The target was ImmR, a helix-turn-helix transcriptional regulator from Bacillota; the sequence used may represent a single domain.

Target sequence: MDNMKHNFTVKYPERIKELRQDNDLTQKEVAKILKVAQTTYSQYELYKRPMPIECLMILCKFYDVSADYILGFTNSKIH

The site combined helical and loop residues. Its hydrophobic side chains, Leu25, Ile33, Ile58 and Phe62, were accompanied by acidic Asp24 and Glu29 and basic Lys32, Lys35 and Lys61. The binder was a 118-residue nanobody, numbered sequentially rather than by an antibody scheme.

Starting design: QVQLVEYGGGSVQAGGYLRLSCVASGSISSIIYTGWYRQAPGKERELVASIFDYRRLKYADSVKGRFTISRDNAKNTVYLQMNSLKPEDTAVYYCAAFGIDGNFERYWGQGTQVTVSS

Co-folded model of the target and the binder:
């Protein structure tokens, strides 16, 4: 599925991958947090599927980081 | 809602040991992550040890080999066994949990002081 509708650099796939790796979690484990299939989560990290905003909210709460960090508006994890 | 209460803090001499307990109550069936964090005065809170999905353990490098995290599912309790304590382990220790039912929330206990004197 082609999910690119805008021409800009999208940072969240890289940021959620980094957060997962920094927390020593597998894609299956993060998928379990989000209540999605592991393959669906893998597609979020590869930007093959747009991540729903609810998943962004859950990851912000789980990793204790701001939405601005995950979206790439800041390089600071501190709220 | 989930409530976390820490027990077992106190003062010990270097080389001693303590066992911390974190008792969870409330809507606890959805908890997928539990962990111990600590915060020394003037420092940021840091992860000490955690359990993901009741089985995957993680430890900070500074405590590996000295601290052990474990859980008793029947008592809804997570333990931190702290051996070979050092003055640099002095901090307030916090229990944390993350639930995935309802609003997807992170919960914190009130903290328990651990003081290790030389």
């Amino acid at each position: 599925m082609d999910n690119m509708k805008h021409n800009f650099t999208v940072k969240y796939p890289e940021r959620i991958k980094e957060l997962r790796q920094d927390n020593d979690l597998t894609q299956k484990e993060v998928a379990k947090i989000l209540k999605v299939a592991q393959t669906t989560y893998s597609q979020y990290e590869l930007y093959k599927r747009p991540m729903p905003i609810e998943c962004l909210m859950i990851l912000c709460k789980f990793y204790d980081v701001s939405a601005d960090y995950i979206l790439g508006f800041t390089n600071s994890k501190i709220h | 809602q989930v409530q976390l209460v820490e027990y077992g803090g106190g003062s010990v001499q270097a080389g001693g040991y303590l066992r911390l307990s974190c008792v969870a109550s409330g809507s606890i069936s959805s908890i997928i992550y539990t962990g111990w964090y600590r915060q020394a005065p003037g420092k940021e809170r840091e992860l000490v040890a955690s359990i993901f999905d009741y089985r995957r353990l993680k430890y900070a490098d500074s405590v590996k080999g000295r601290f052990t995290i474990s859980r008793d599912n029947a008592k809804n309790t997570v333990y931190l066994q702290m051996n070979s304590l050092k003055p640099e382990d002095t901090a307030v220790y916090y229990c944390a949990a993350f639930g995935i039912d309802g609003n997807f929330e992170r919960y914190w206990g009130q903290g328990t002081q651990v003081t290790v004197s030389s």

Every structure and binding outcome described here was computed, not measured. Each variant was made from, and compared with, the working design, the best one up to that point. Mutations always refer to the nanobody.

N103S, in CDR3, left predicted binding essentially unchanged and was not kept. Like Asn103, the serine formed a backbone hydrogen bond to target Lys61, an interaction that needs no particular side chain.

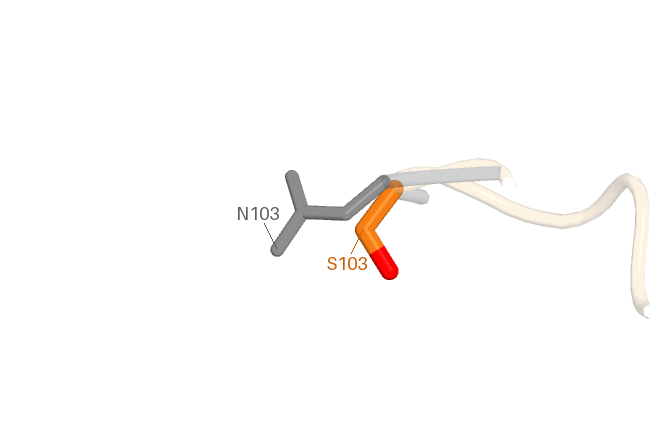
N103S in the close-up colours (old side chain gray, new orange, target blue), with no target residue near enough to draw. The close-ups each come from a single predicted structure, whose polar contacts are dashed; the discussion ignores those that don't recur across predictions.

F98Y and F104V, combined in CDR3, weakened the modelled interaction. Phe98 had packed against target Ile33, Lys61 and Phe62, and Phe104 against target Lys35 and Ile58. The variant could not be placed reliably. Either an added hydroxyl or a lost ring might have disturbed this largely nonpolar packing.

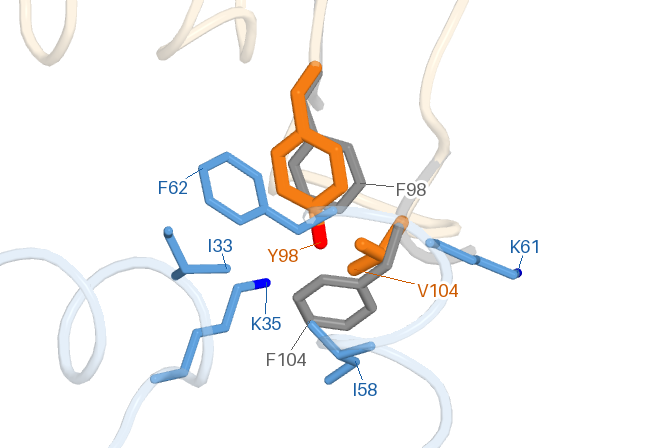
F98Y and F104V with target Ile33, Lys35, Ile58, Lys61 and Phe62.

With F52N in CDR2 and I100Q in CDR3, predicted binding was reduced. Phe52 had covered target Leu25, Glu29 and Ile33, while Ile100 lay against target Ile33 and Lys35. No dependable pose emerged, plausibly because polar amides replaced hydrophobic groups around target Ile33, although the two effects were not separated.

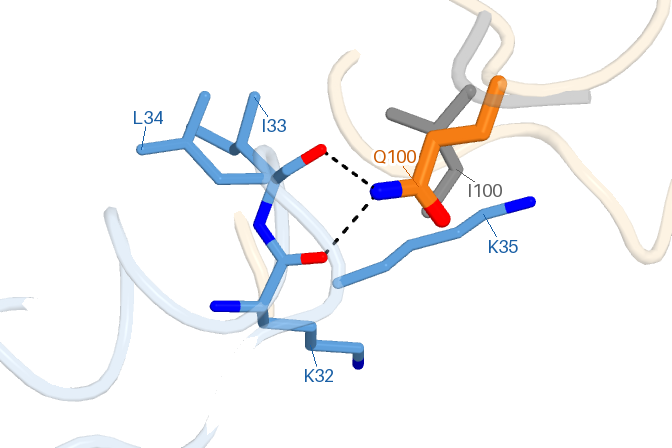
I100Q with target Lys32, Ile33, Leu34 and Lys35.

N103E was about as likely to bind as the working design, by the model, and was set aside. The glutamate made no persistent target contact, suggesting that the backbone bond from Asn103 to target Lys61 contributed little.

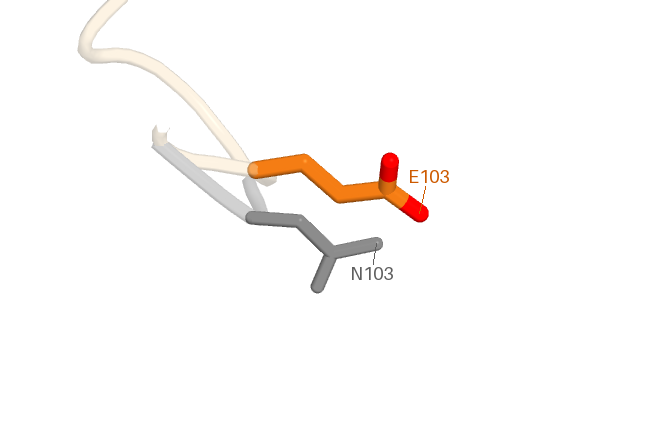
N103E, with no target residue close enough to draw.

R106L, in CDR3, made no appreciable difference to predicted binding and was not adopted. Arg106 had donated a hydrogen bond to the backbone of target Phe62, which a leucine side chain cannot do. The variant's pose was uncertain, however, so this apparent tolerance was tentative.

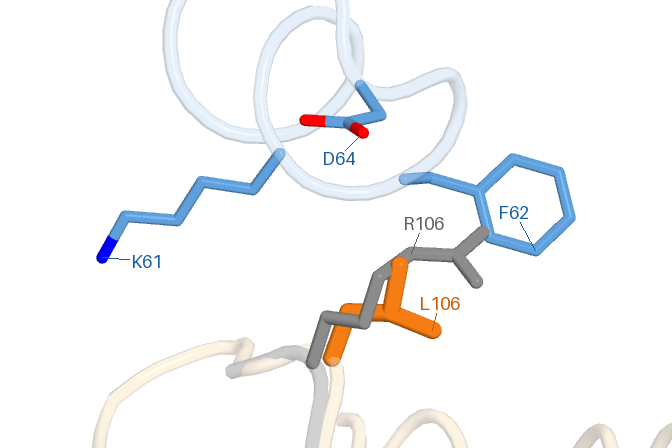
R106L with target Lys61, Phe62 and Asp64.

When D101A and R106V were combined in CDR3, the modelled interface deteriorated. The pair removed both the Asp101 salt bridge to target Lys35 and the Arg106 side chain that bonded to target Phe62. The binding geometry was unresolved, and neither mutation could be singled out.

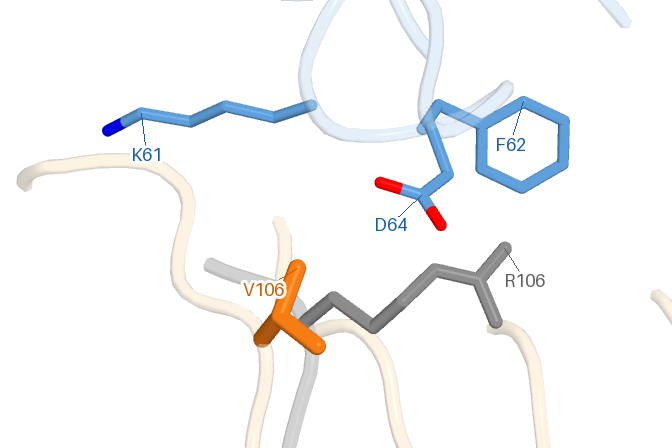
R106V with target Lys61, Phe62 and Asp64.

F104W improved predicted binding and entered the working design. Trp104 preserved the phenylalanine's packing on target Lys35 and Ile58 and added a hydrogen bond to the backbone of target Ile33. The indole probably suited this spot because it combines a broad nonpolar face with an NH donor.

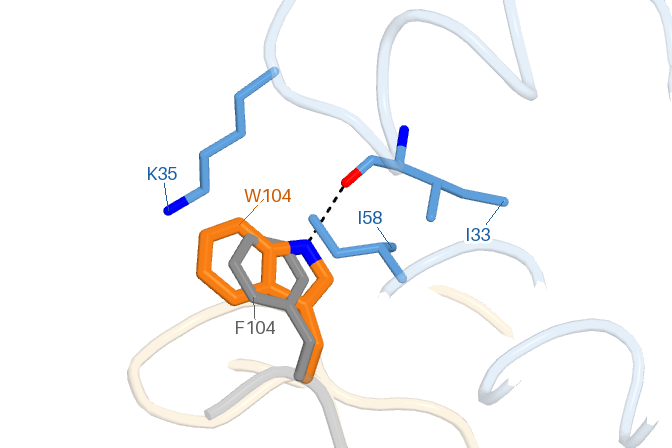
F104W with target Ile33, Lys35 and Ile58.

R106V, now on its own, made the nanobody much less likely to bind, by the model. Valine could not reproduce the arginine's hydrogen bond to target Phe62, and no reliable pose was found. Because leucine had seemed tolerated in the earlier background, the short, β-branched shape of valine may have mattered more than the missing bond.

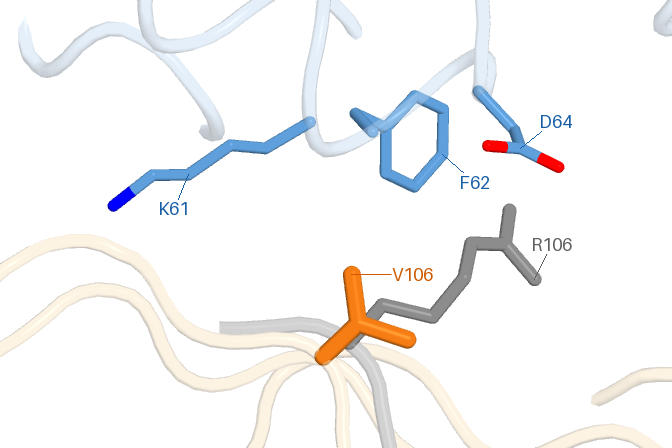
R106V with target Lys61, Phe62 and Asp64.

F98D sharply reduced predicted binding. In the working design, Phe98 rested on target Lys61 and Phe62; with aspartate, the nanobody's placement became uncertain. A small carboxylate presumably could not replace the ring's nonpolar packing, even beside a lysine.

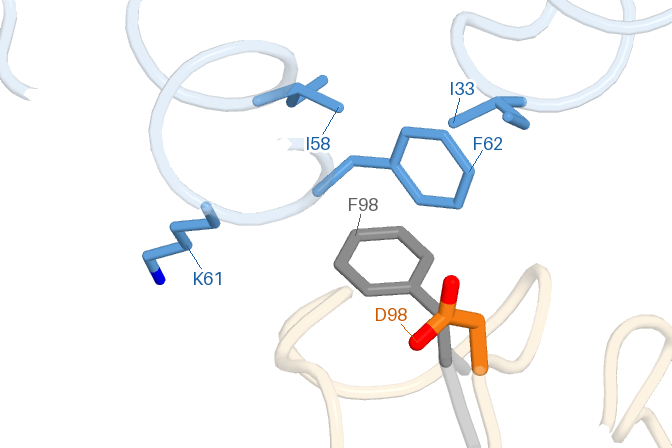
F98D laid onto the earlier design's pose, with target Ile33, Ile58, Lys61 and Phe62.

With D53E, in CDR2, the modelled interaction became much stronger, and the mutation was carried forward. Glu53 packed on and formed a salt bridge with target Lys32, as the aspartate had, but its neighbours rearranged. Nanobody Arg55 took over from Arg56 the hydrogen bond to the backbone of target Asp24 and the salt bridge to target Glu29, and nanobody Leu57 gained packing on target Leu25. The extra methylene may have let the loop settle better while still reaching the lysine.

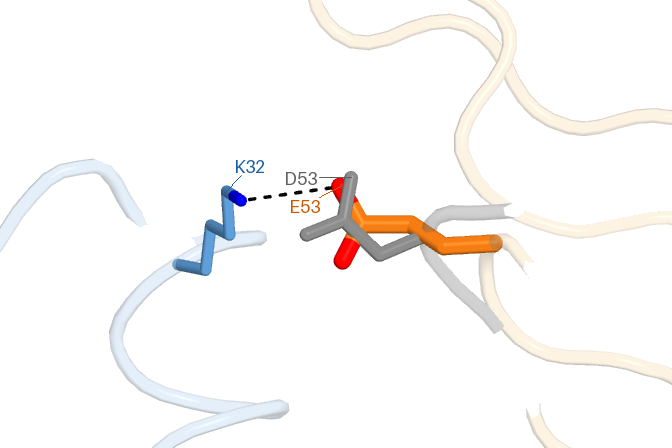
D53E with target Lys32.

I100A together with W104Y caused a large deterioration of the modelled interface. Ala100 kept the backbone hydrogen bond to target Lys35 but lost the isoleucine's packing on that residue and target Ile33. Of the tryptophan's contacts, Tyr104 retained only target Ile58, and nanobody Asn103 lost its bond to target Lys61. The smaller side chains together probably left CDR3 fitting too loosely.

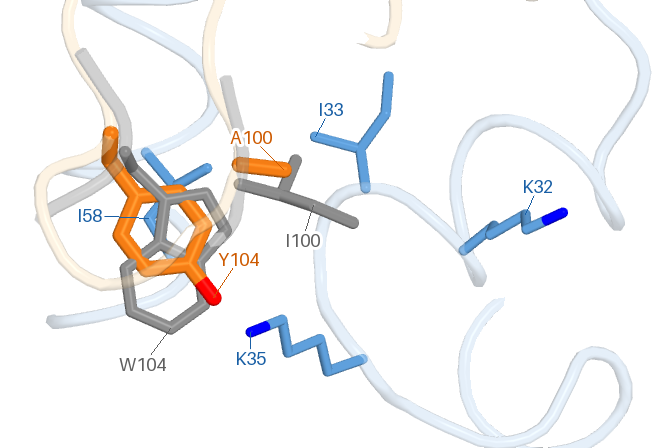
W104Y and I100A with target Lys32, Ile33, Lys35 and Ile58.

The variant carrying R55V and W104Y was far less likely to bind, by the model. Val55 made no lasting contact, and nanobody Arg56 resumed the interactions with target Asp24 and Glu29, while nanobody Phe52 and Leu57 both left target Leu25. Tyr104 packed on target Lys35 and Ile58 but lacked the hydrogen bond to target Ile33. Either set of losses could have contributed.

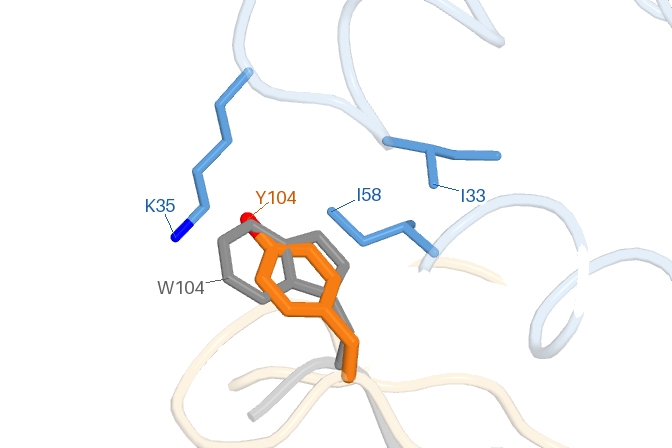
W104Y with target Ile33, Lys35 and Ile58.

Predicted binding was greatly reduced by L57I, in CDR2, combined with W104F. Ile57 lost the leucine's packing on target Asp24 and Leu25, and Phe104 kept its packing but not the bond to target Ile33. Nanobody Arg55 released target Asp24 and Glu29. New salt bridges, from nanobody Arg56 to target Glu29 and from framework Arg45 to target Asp64, evidently did not compensate. The reversion at position 104 undid an earlier gain, so the cost of Ile57 itself remained unknown.

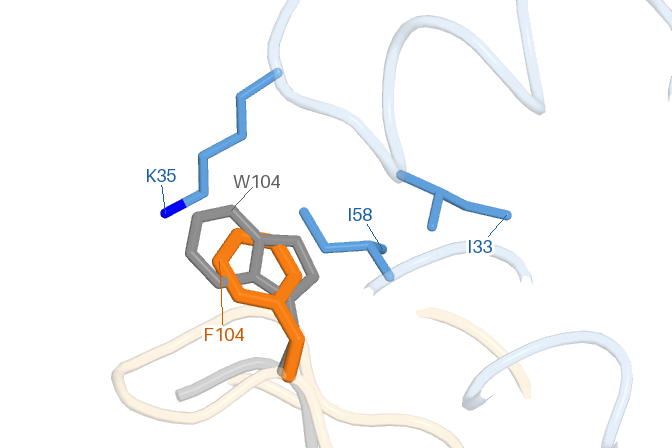
W104F with target Ile33, Lys35 and Ile58.

Y33W, in CDR1, made the modelled interaction much weaker. Both rings packed on target Phe62, so the local contact did not explain the result. In CDR2, however, Arg56 engaged target Asp24 and Glu29 in place of Arg55, and Leu57 lost its contact with target Leu25, largely undoing the arrangement that had accompanied D53E.

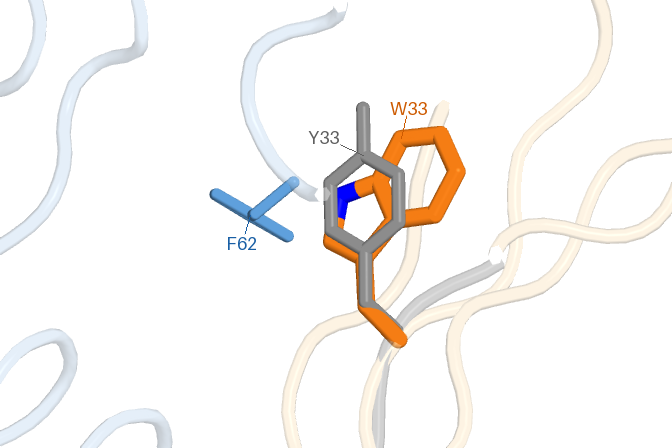
Y33W with target Phe62.

Y33W paired with R56V, in CDR2, improved the modelled interface, and both mutations joined the working design. Trp33 again packed on target Phe62, and Val56, like Arg56 in the previous working design, had no steady target contact. Nanobody Ile32 gained packing on target Ile33, and nanobody Lys58 on target Asn23, while Arg55 and Leu57 held their places. Only R56V distinguished this variant from the preceding one, suggesting that removing a competing arginine secured the CDR2 arrangement. Whether Trp33 itself helped was not established.

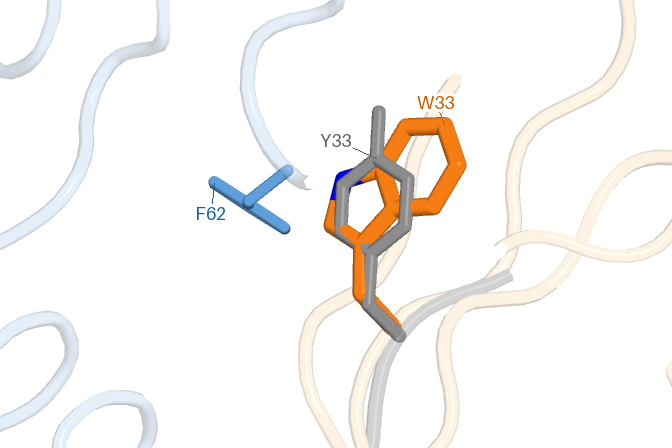
Y33W with target Phe62.

After I32L, in CDR1, predicted binding stayed about level, and isoleucine was retained. Both isomers packed on target Lys32 and Ile33, so either shape appeared adequate. An added contact between nanobody Phe98 and target Ile33 brought no clear benefit.

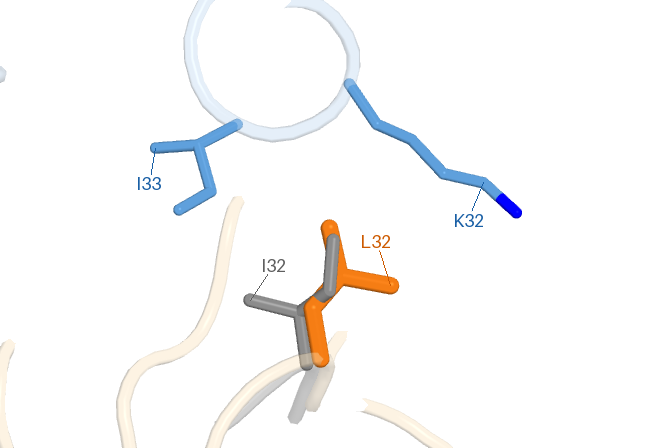
I32L with target Lys32 and Ile33.

R106K left the modelled interaction about as strong as before and was not carried forward. Lysine, another long, positively charged donor, maintained the arginine's hydrogen bond to the backbone of target Phe62.

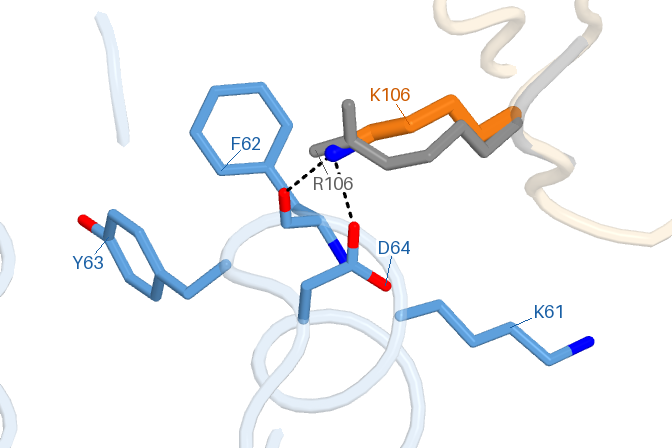
R106K with target Lys61, Phe62, Tyr63 and Asp64.

With F52N alone, the nanobody was much less likely to bind, by the model. Asn52 hydrogen-bonded to target Glu29 but gave up the ring's packing on target Leu25, Glu29 and Ile33. Nanobody Ile32 and Glu53 also stopped packing on target Lys32, and nanobody Lys58 on target Asn23. Although nanobody Tyr54 gained a hydrogen bond to target Lys32, polar contacts apparently could not replace the hydrophobic cover.

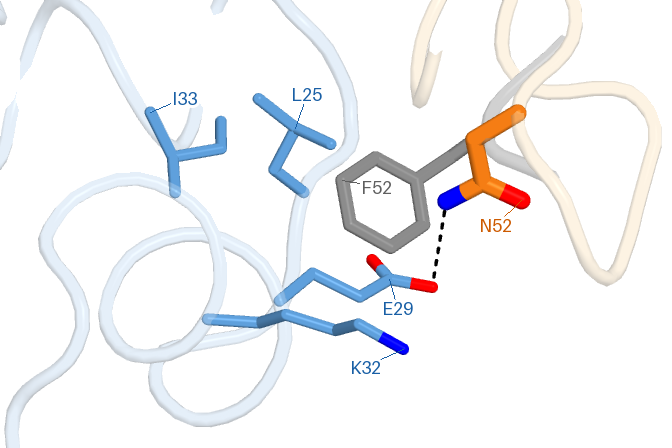
F52N with target Leu25, Glu29, Lys32 and Ile33.

The best design overall carried Y33W, D53E, R56V and F104W. Its interface was confidently modelled, and its predicted binding was greatly improved over the start.

Final design: QVQLVEYGGGSVQAGGYLRLSCVASGSISSIIWTGWYRQAPGKERELVASIFEYRVLKYADSVKGRFTISRDNAKNTVYLQMNSLKPEDTAVYYCAAFGIDGNWERYWGQGTQVTVSS

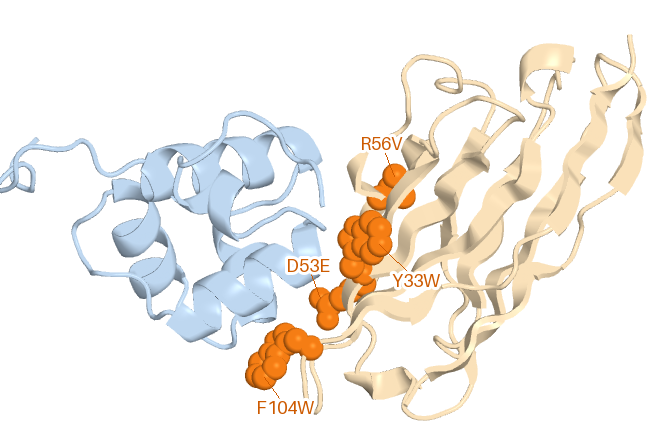
The final complex, with the target pale blue, the nanobody pale orange and the side chains changed by Y33W, D53E, R56V and F104W as orange spheres.

Overall, the predictions favored large nonpolar side chains over the target's hydrophobic residues: nanobody Phe52 on target Leu25 and Ile33, Phe98 on target Lys61 and Phe62, and Trp104 on target Ile58 and Lys35, with its hydrogen bond to the Ile33 backbone. Nanobody Ile100 and Leu57 extended this packing, though neither was tested alone. Among charged contacts, the predictions favored nanobody Glu53 over aspartate opposite target Lys32, with Arg55 engaging target Asp24 and Glu29. Nanobody position 103 tolerated serine or glutamate, position 32 leucine, and position 106 lysine. They disfavored small polar residues at nanobody positions 52 and 98, valine at 106, and Trp33 while Arg56 remained.